# Substitutions in an antibody Fv against transcription factor E

The target was the HTH TFE/IIEalpha-type domain of transcription factor E from Cenarchaeum symbiosum.

Target sequence: YEDPFIRIAVMIGGDEYLKVARSLLKAEDATDEEIASSTGLRINMVRKVLYDLFGKSLISGVRVKDERKGWFVYRWRSRREEVE

Starting Fv, with heavy (HC) and light (LC) chains each numbered sequentially: VH: QVQLQQSGPRLVRPSQTLSLTCAISGDSVSPSYRWWSWIRQSPSRGLEWLGRTRKSSKWKNKYAVSVESRITVNPDTSRNQFTLQLNSVTPEDTALYYCARTLGESIDTRAFDYWGQGTLVTVSS VL: QSALTQPASVSGSPGQSITISCTGTSSDVGGDDDIHWYQQHPDKAPKVLLYENDKPASGVSSRFSGSKSGNTASLTISGLQAEDQADYHCQSEDTVGRYVFGGGTKLTVL

A model of the two together, with the target as the first chain:
Amino acid sequence: YEDPFIRIAVMIGGDEYLKVARSLLKAEDATDEEIASSTGLRINMVRKVLYDLFGKSLISGVRVKDERKGWFVYRWRSRREEVE
Amino acid sequence: QVQLQQSGPRLVRPSQTLSLTCAISGDSVSPSYRWWSWIRQSPSRGLEWLGRTRKSSKWKNKYAVSVESRITVNPDTSRNQFTLQLNSVTPEDTALYYCARTLGESIDTRAFDYWGQGTLVTVSS
Amino acid sequence: QSALTQPASVSGSPGQSITISCTGTSSDVGGDDDIHWYQQHPDKAPKVLLYENDKPASGVSSRFSGSKSGNTASLTISGLQAEDQADYHCQSEDTVGRYVFGGGTKLTVL
């Protein structure tokens, strides 16, 4: 794997981490529901991966108002962009 | 029912800015699972994706490397449309320009399911 | 020049089957990502034919089928008909979500 973020994700947890990490890089930021939809993973698995990556400081979250519901949701993103 | 209707000038002089508009009916430009792109086609390069806009935490754009220094794609939520601006055009920018949507209730579906009718833009003196 | 390689042309006779290939030329394109297929008749916009390698778009005949193995995707048209004469494009994306089209394949029905 050429991308450092992808390589680290694969090293941590393999295929499920790969799928979540690729979804985040392509979308630039995404909700857990969007990631579950794009990866085909169950929502609880996606959340486990996101919280693990967050705890390792590999991703961050931003609270954003959901356009449909009017409530705030987290949009997750890779911390690669923050290092720059 | 979804329709992408293109408009804009068909002749542009070298060094000027090419500007095209894509008006959307039967859908909304705003949802985060709608990704809105510009694509062009020429005999020498075939189909060439130029860039897209999407609404996420804010409006975010992504562009092809070949044009990223000259391109801007802008949403207009009040008119339910999005625009292409390509600066400093040359005759090599002569092409048939399309706007297109990436459908998805999920971001997994990344095919272009609706296309505009196409606008042939000629760049010449 | 494209990161997705297609043959420039293929031909077949009515009733036969033909296959059009689309091969990723880099590790970042055509490997782990899905391939989508478009049909384009002269003077018309491309129309999505198959998405996610093998899923037919709405209204697409079962004569069109797709597969993907490694970095090579295939579009197969069985029972070839005159209206199948068109250009066919494959499309994928790179690791950061930039879209990439193949060079296109002109199908001639003999």

All structures and effects on binding below are a prediction model's estimates, presumably reasonable but never measured.

## 1. HC K60L, HC S106N and LC D33N

This variant was predicted to bind slightly better and became the parent sequence. HC L60 gave up a salt bridge to target D29 but removed a positive charge beside target R77. LC N33 traded salt bridges to target R22 and K26 for a hydrogen bond to K26, while HC N106 only grazed target S37. No single substitution could be credited.

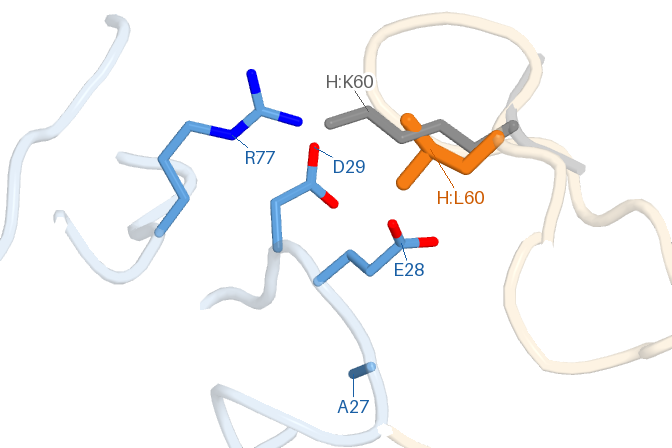
HC K60L near target E28, D29 and R77, with the old side chain gray, the new one orange and target residues blue. Throughout, dashed lines are the polar contacts of just the one model drawn; a bond that most other predictions lack is treated as absent in the text.

## 2. HC S32E, HC S57T and LC D28N

Computed binding went down sharply, and the complex could not be modelled reliably. HC S32 had hydrogen-bonded to target E34, so a glutamate there may have been repelled, although the other substitutions could also have contributed.

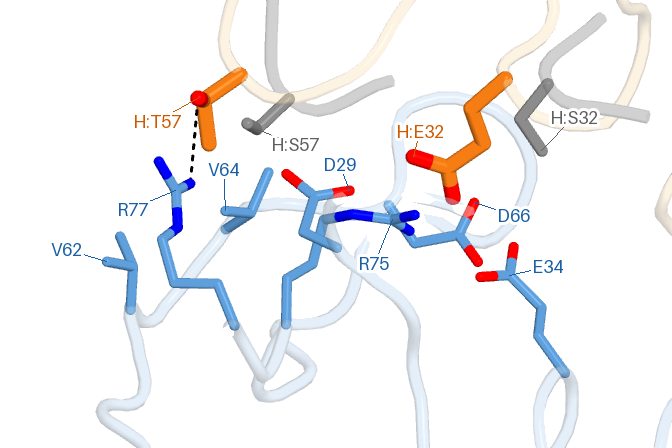
HC S57T and S32E with target D29, E34, V64 and R75.

## 3. HC S57T, HC K58T and LC D32G

Predicted affinity was about the same, so the parent sequence stayed. HC T57 lay against target V64 instead of hydrogen-bonding to D29, and HC T58 removed a like charge near target R77. LC G32 lost most contact with target R22, which bonded to the LC G31 backbone instead. Gains and losses may have cancelled.

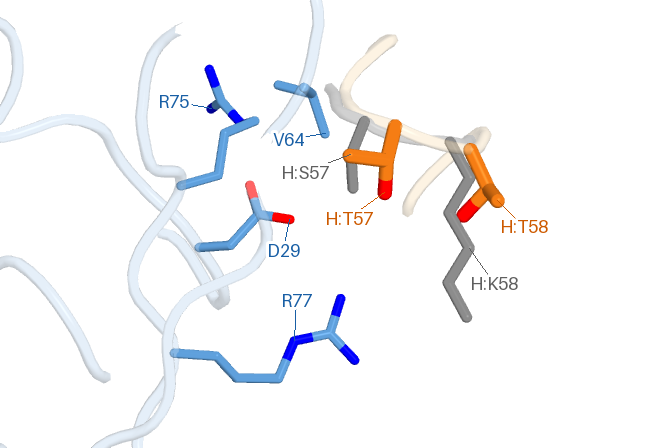
HC S57T and K58T with target D29, V64, R75 and R77.

## 4. HC S56Y, LC E93Q and LC T95Y

The combination was computed to be unfavorable and gave no dependable structure. Tyrosine may have been too large where HC S56 had hydrogen-bonded to target D29 and R75, and LC E93Q removed a negative charge beside target K26.

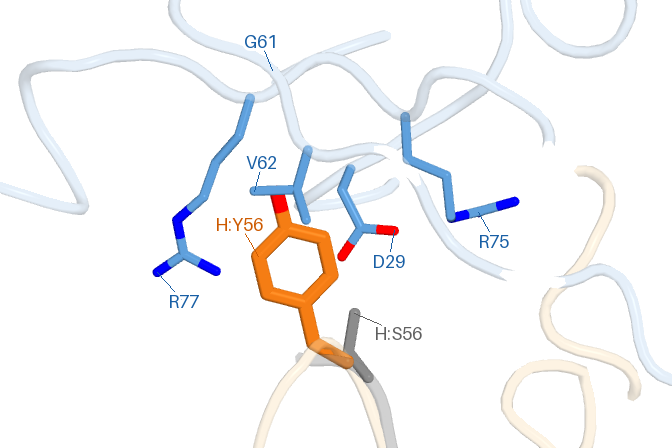
HC S56Y with target D29, R75 and R77, the old binder overlaid on the new pose.

## 5. LC N33Q and LC D94E

Predicted affinity was lower. LC Q33 kept the hydrogen bond to target K26, while LC E94 lost a marginal contact with it. Elsewhere, HC K62 stopped resting against target E28, but HC R54 gained a salt bridge to target E34. These mixed changes did not explain the decline.

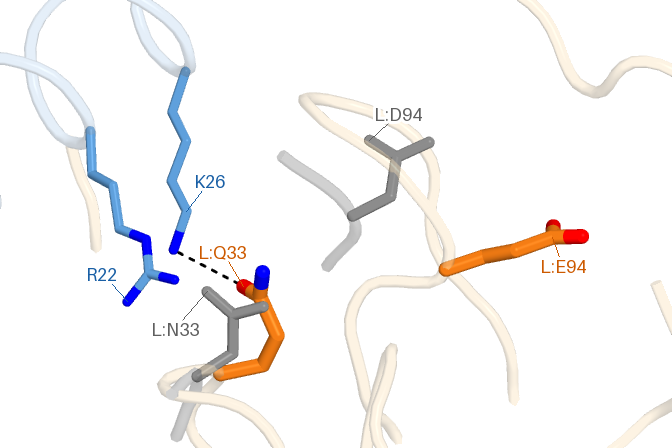
LC N33Q and D94E with target R22 and K26.

## 6. HC R52V and LC G97Q

This pair was predicted to bind far worse, and its placement on the target was uncertain. Valine could not replace the salt bridge from HC R52 to target E28, a plausible cause, though glutamine may also have crowded the LC loop near target K26.

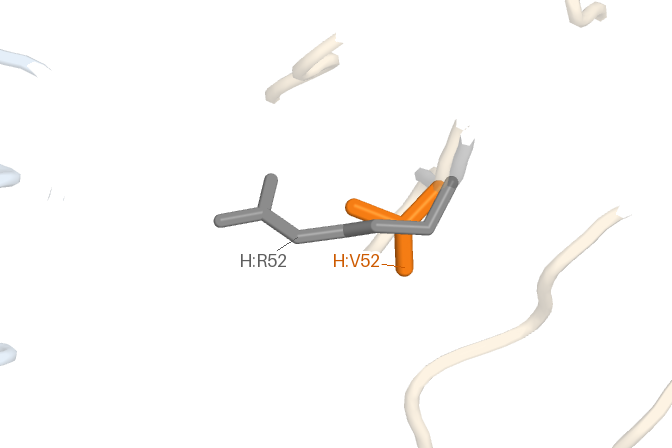
HC R52V, the old binder overlaid on the new pose, with no target residue close enough to draw.

## 7. HC D108L

Computed binding went up, and this variant became the parent sequence. The aspartate had only brushed target S38, whereas leucine settled against both S23 and S38. This helical surface apparently suited a nonpolar side chain better than a charged one, even though serines are polar.

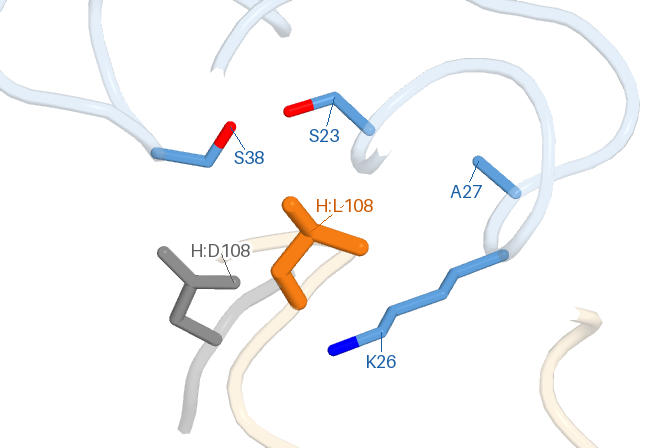
HC D108L with target S23, K26, A27 and S38.

## 8. LC E93D, LC T95I and LC V96I

The trio was computed to be roughly neutral and was not kept. LC D93 retained the salt bridge to target K26, LC I95 added contacts with target L25 and the K26 backbone, and LC I96 leaned on target R80. Lost contacts from HC S57 to target D29 and HC L60 to target E28 may have offset these gains.

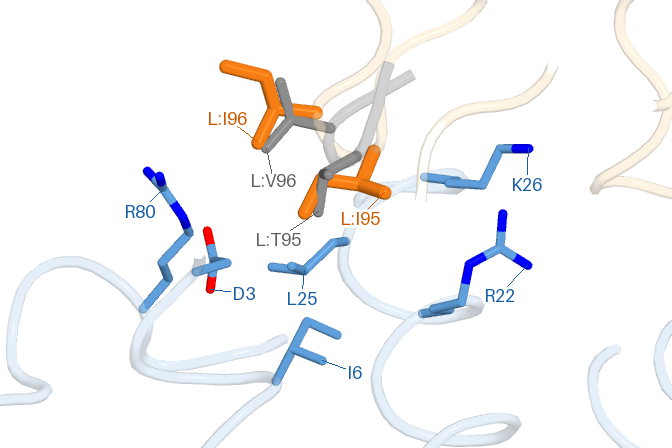
LC T95I and V96I with target D3, L25, K26 and R80.

## 9. HC S56R, LC D32G and LC T95I

Predicted affinity was much lower, with no trustworthy binding geometry. Both LC substitutions had appeared in neutral variants, so suspicion fell on HC S56R, which replaced a small hydrogen-bonding partner of target R75 with a bulky like charge.

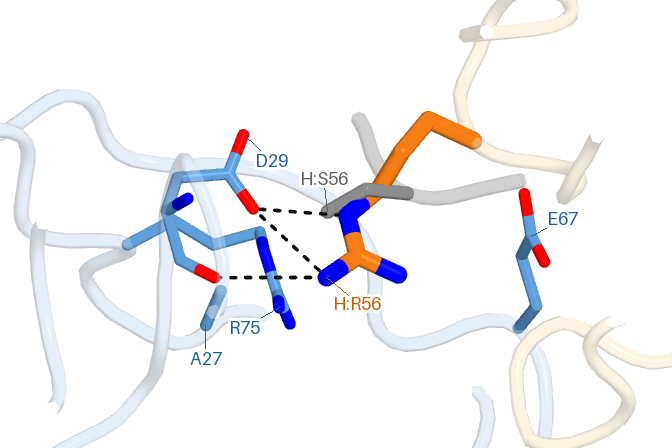
HC S56R with target A27, D29, E67 and R75.

## 10. LC E93D and LC T95I

The pair was computed to be slightly favorable and entered the parent sequence. The shorter LC D93 preserved both packing and the salt bridge with target K26. LC I95 kept threonine's contact with target D3 and also reached I6, suggesting a small hydrophobic gain. LC V96I, the only difference from variant 8, had apparently added no benefit.

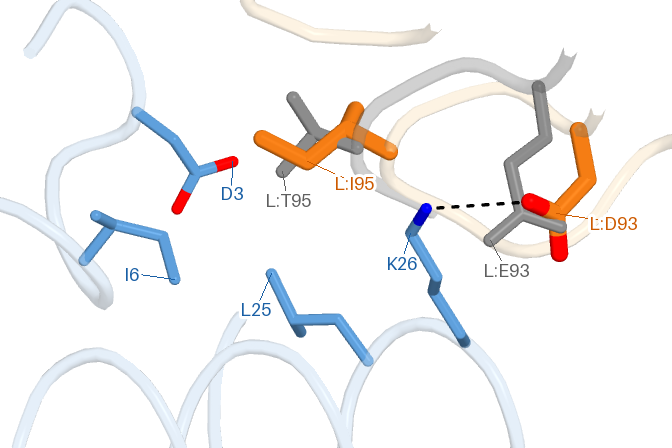
LC T95I and E93D with target D3, I6, L25 and K26.

## 11. HC E105K

Computed binding went down slightly. The glutamate had made no lasting contact, and lysine merely skimmed target S37. The cost may have been indirect: despite new hydrogen bonds to target S38, HC K62 lost its salt bridge to target E28, and HC R110 approached the like-charged target K26.

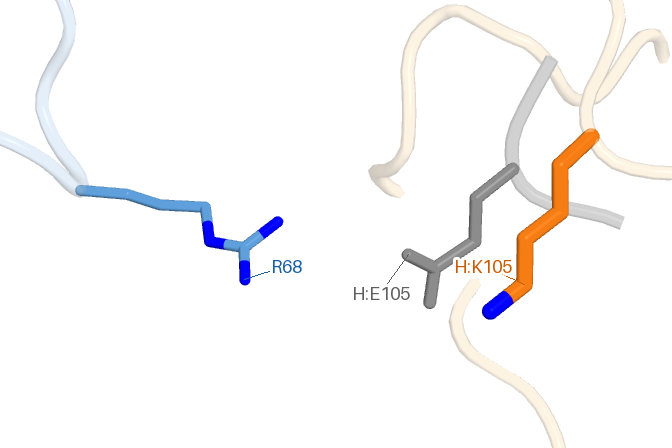
HC E105K with target R68.

## 12. HC L60K and HC L108D

Restoring these starting residues was computed to be unfavorable. HC K60 regained its salt bridge to target D29 but again sat near R77. HC D108 exchanged leucine's packing on target S23 and S38 for hydrogen bonds to S23 and K26. In line with variant 7, nonpolar packing seemed worth more than these polar contacts.

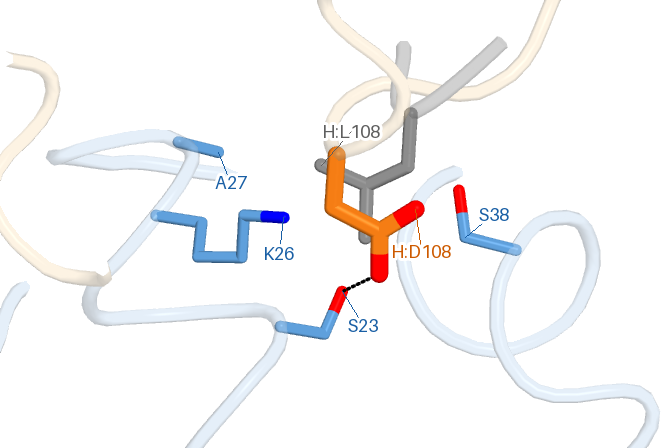
HC L108D with target S23, K26, A27 and S38.

## 13. LC D32G

Predicted affinity hardly moved, and the parent sequence was retained. Glycine removed a negative charge near target D15, and the LC G31 backbone again bonded to target R22. The aspartate therefore looked dispensable, which strengthened the case against HC S56R in variant 9.

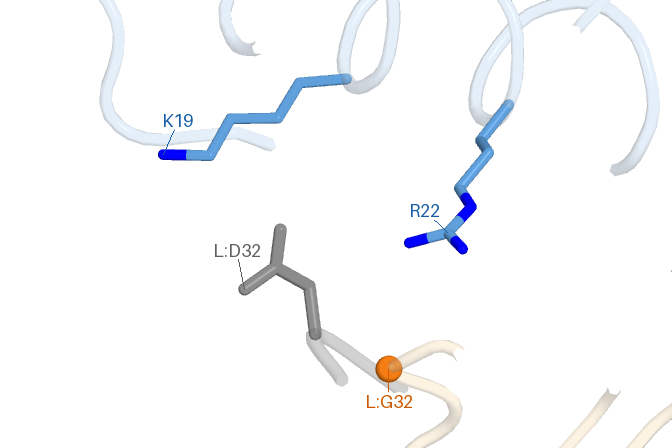
LC D32G with target K19 and R22.

## 14. HC S30R and HC P31K

This variant was predicted to bind worse. Neither position engaged the target consistently before or after, but the binder shifted and HC R54 lost its salt bridge to target E34. Removing proline or adding two positive charges may have disturbed the loop.

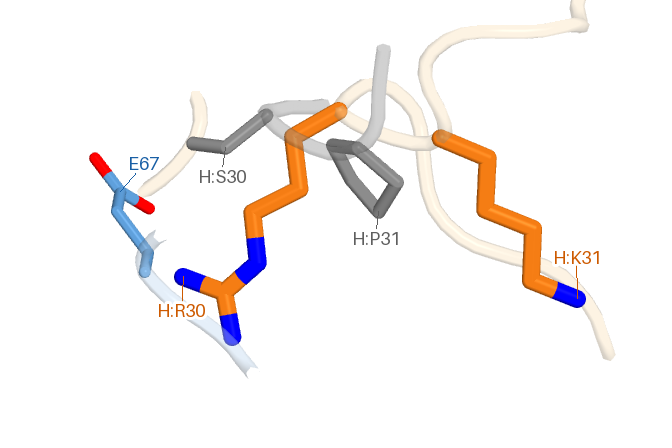
HC S30R and P31K with target E67.

## 15. HC S32R

Computed binding was essentially unchanged, and the substitution was not kept. Arginine turned a hydrogen bond to target E34 into a salt bridge, but lay near target R68 and R75, while HC R54 lost its own bridge to E34. One ion pair seemingly just replaced another.

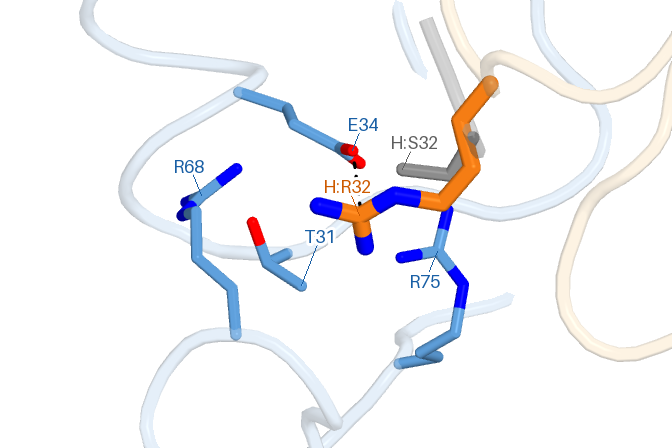
HC S32R with target T31, E34, R68 and R75.

## The resulting design and what the predictions favor

Variant 10 was the best overall, carrying HC K60L, S106N and D108L with LC D33N, E93D and T95I. It was predicted to bind far better than the starting Fv, with moderate confidence in the modelled interface.

Final sequence: VH: QVQLQQSGPRLVRPSQTLSLTCAISGDSVSPSYRWWSWIRQSPSRGLEWLGRTRKSSKWLNKYAVSVESRITVNPDTSRNQFTLQLNSVTPEDTALYYCARTLGENILTRAFDYWGQGTLVTVSS VL: QSALTQPASVSGSPGQSITISCTGTSSDVGGDNDIHWYQQHPDKAPKVLLYENDKPASGVSSRFSGSKSGNTASLTISGLQAEDQADYHCQSDDIVGRYVFGGGTKLTVL

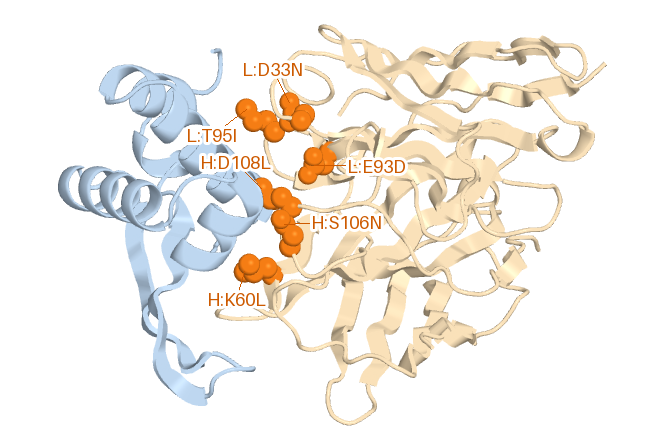
The final complex, with the target pale blue, the binder pale orange and substituted side chains as orange spheres.

The predictions most clearly favor leucine at HC 108, against target S23 and S38. With weaker support, from combined substitutions, they favor leucine at HC 60 beside target E28, isoleucine at LC 95 against target D3 and I6, and asparagine at HC 106 beside target S37 and S38.

Polar contacts carry much of the remaining modelled interface. Target K26 pairs with an acid at LC 93 and asparagine at LC 33, and target D29 with small hydroxyl side chains at HC 56 and 57. Basic HC R54 and K62 complement target E28, D29 and E34, though neither was varied.

The predictions argue against aspartate at HC 108 and added positive charge at HC 105 or across HC 30 and 31. More tentatively, they discourage bulk at HC 56, an acid at HC 32 and the loss of HC R52.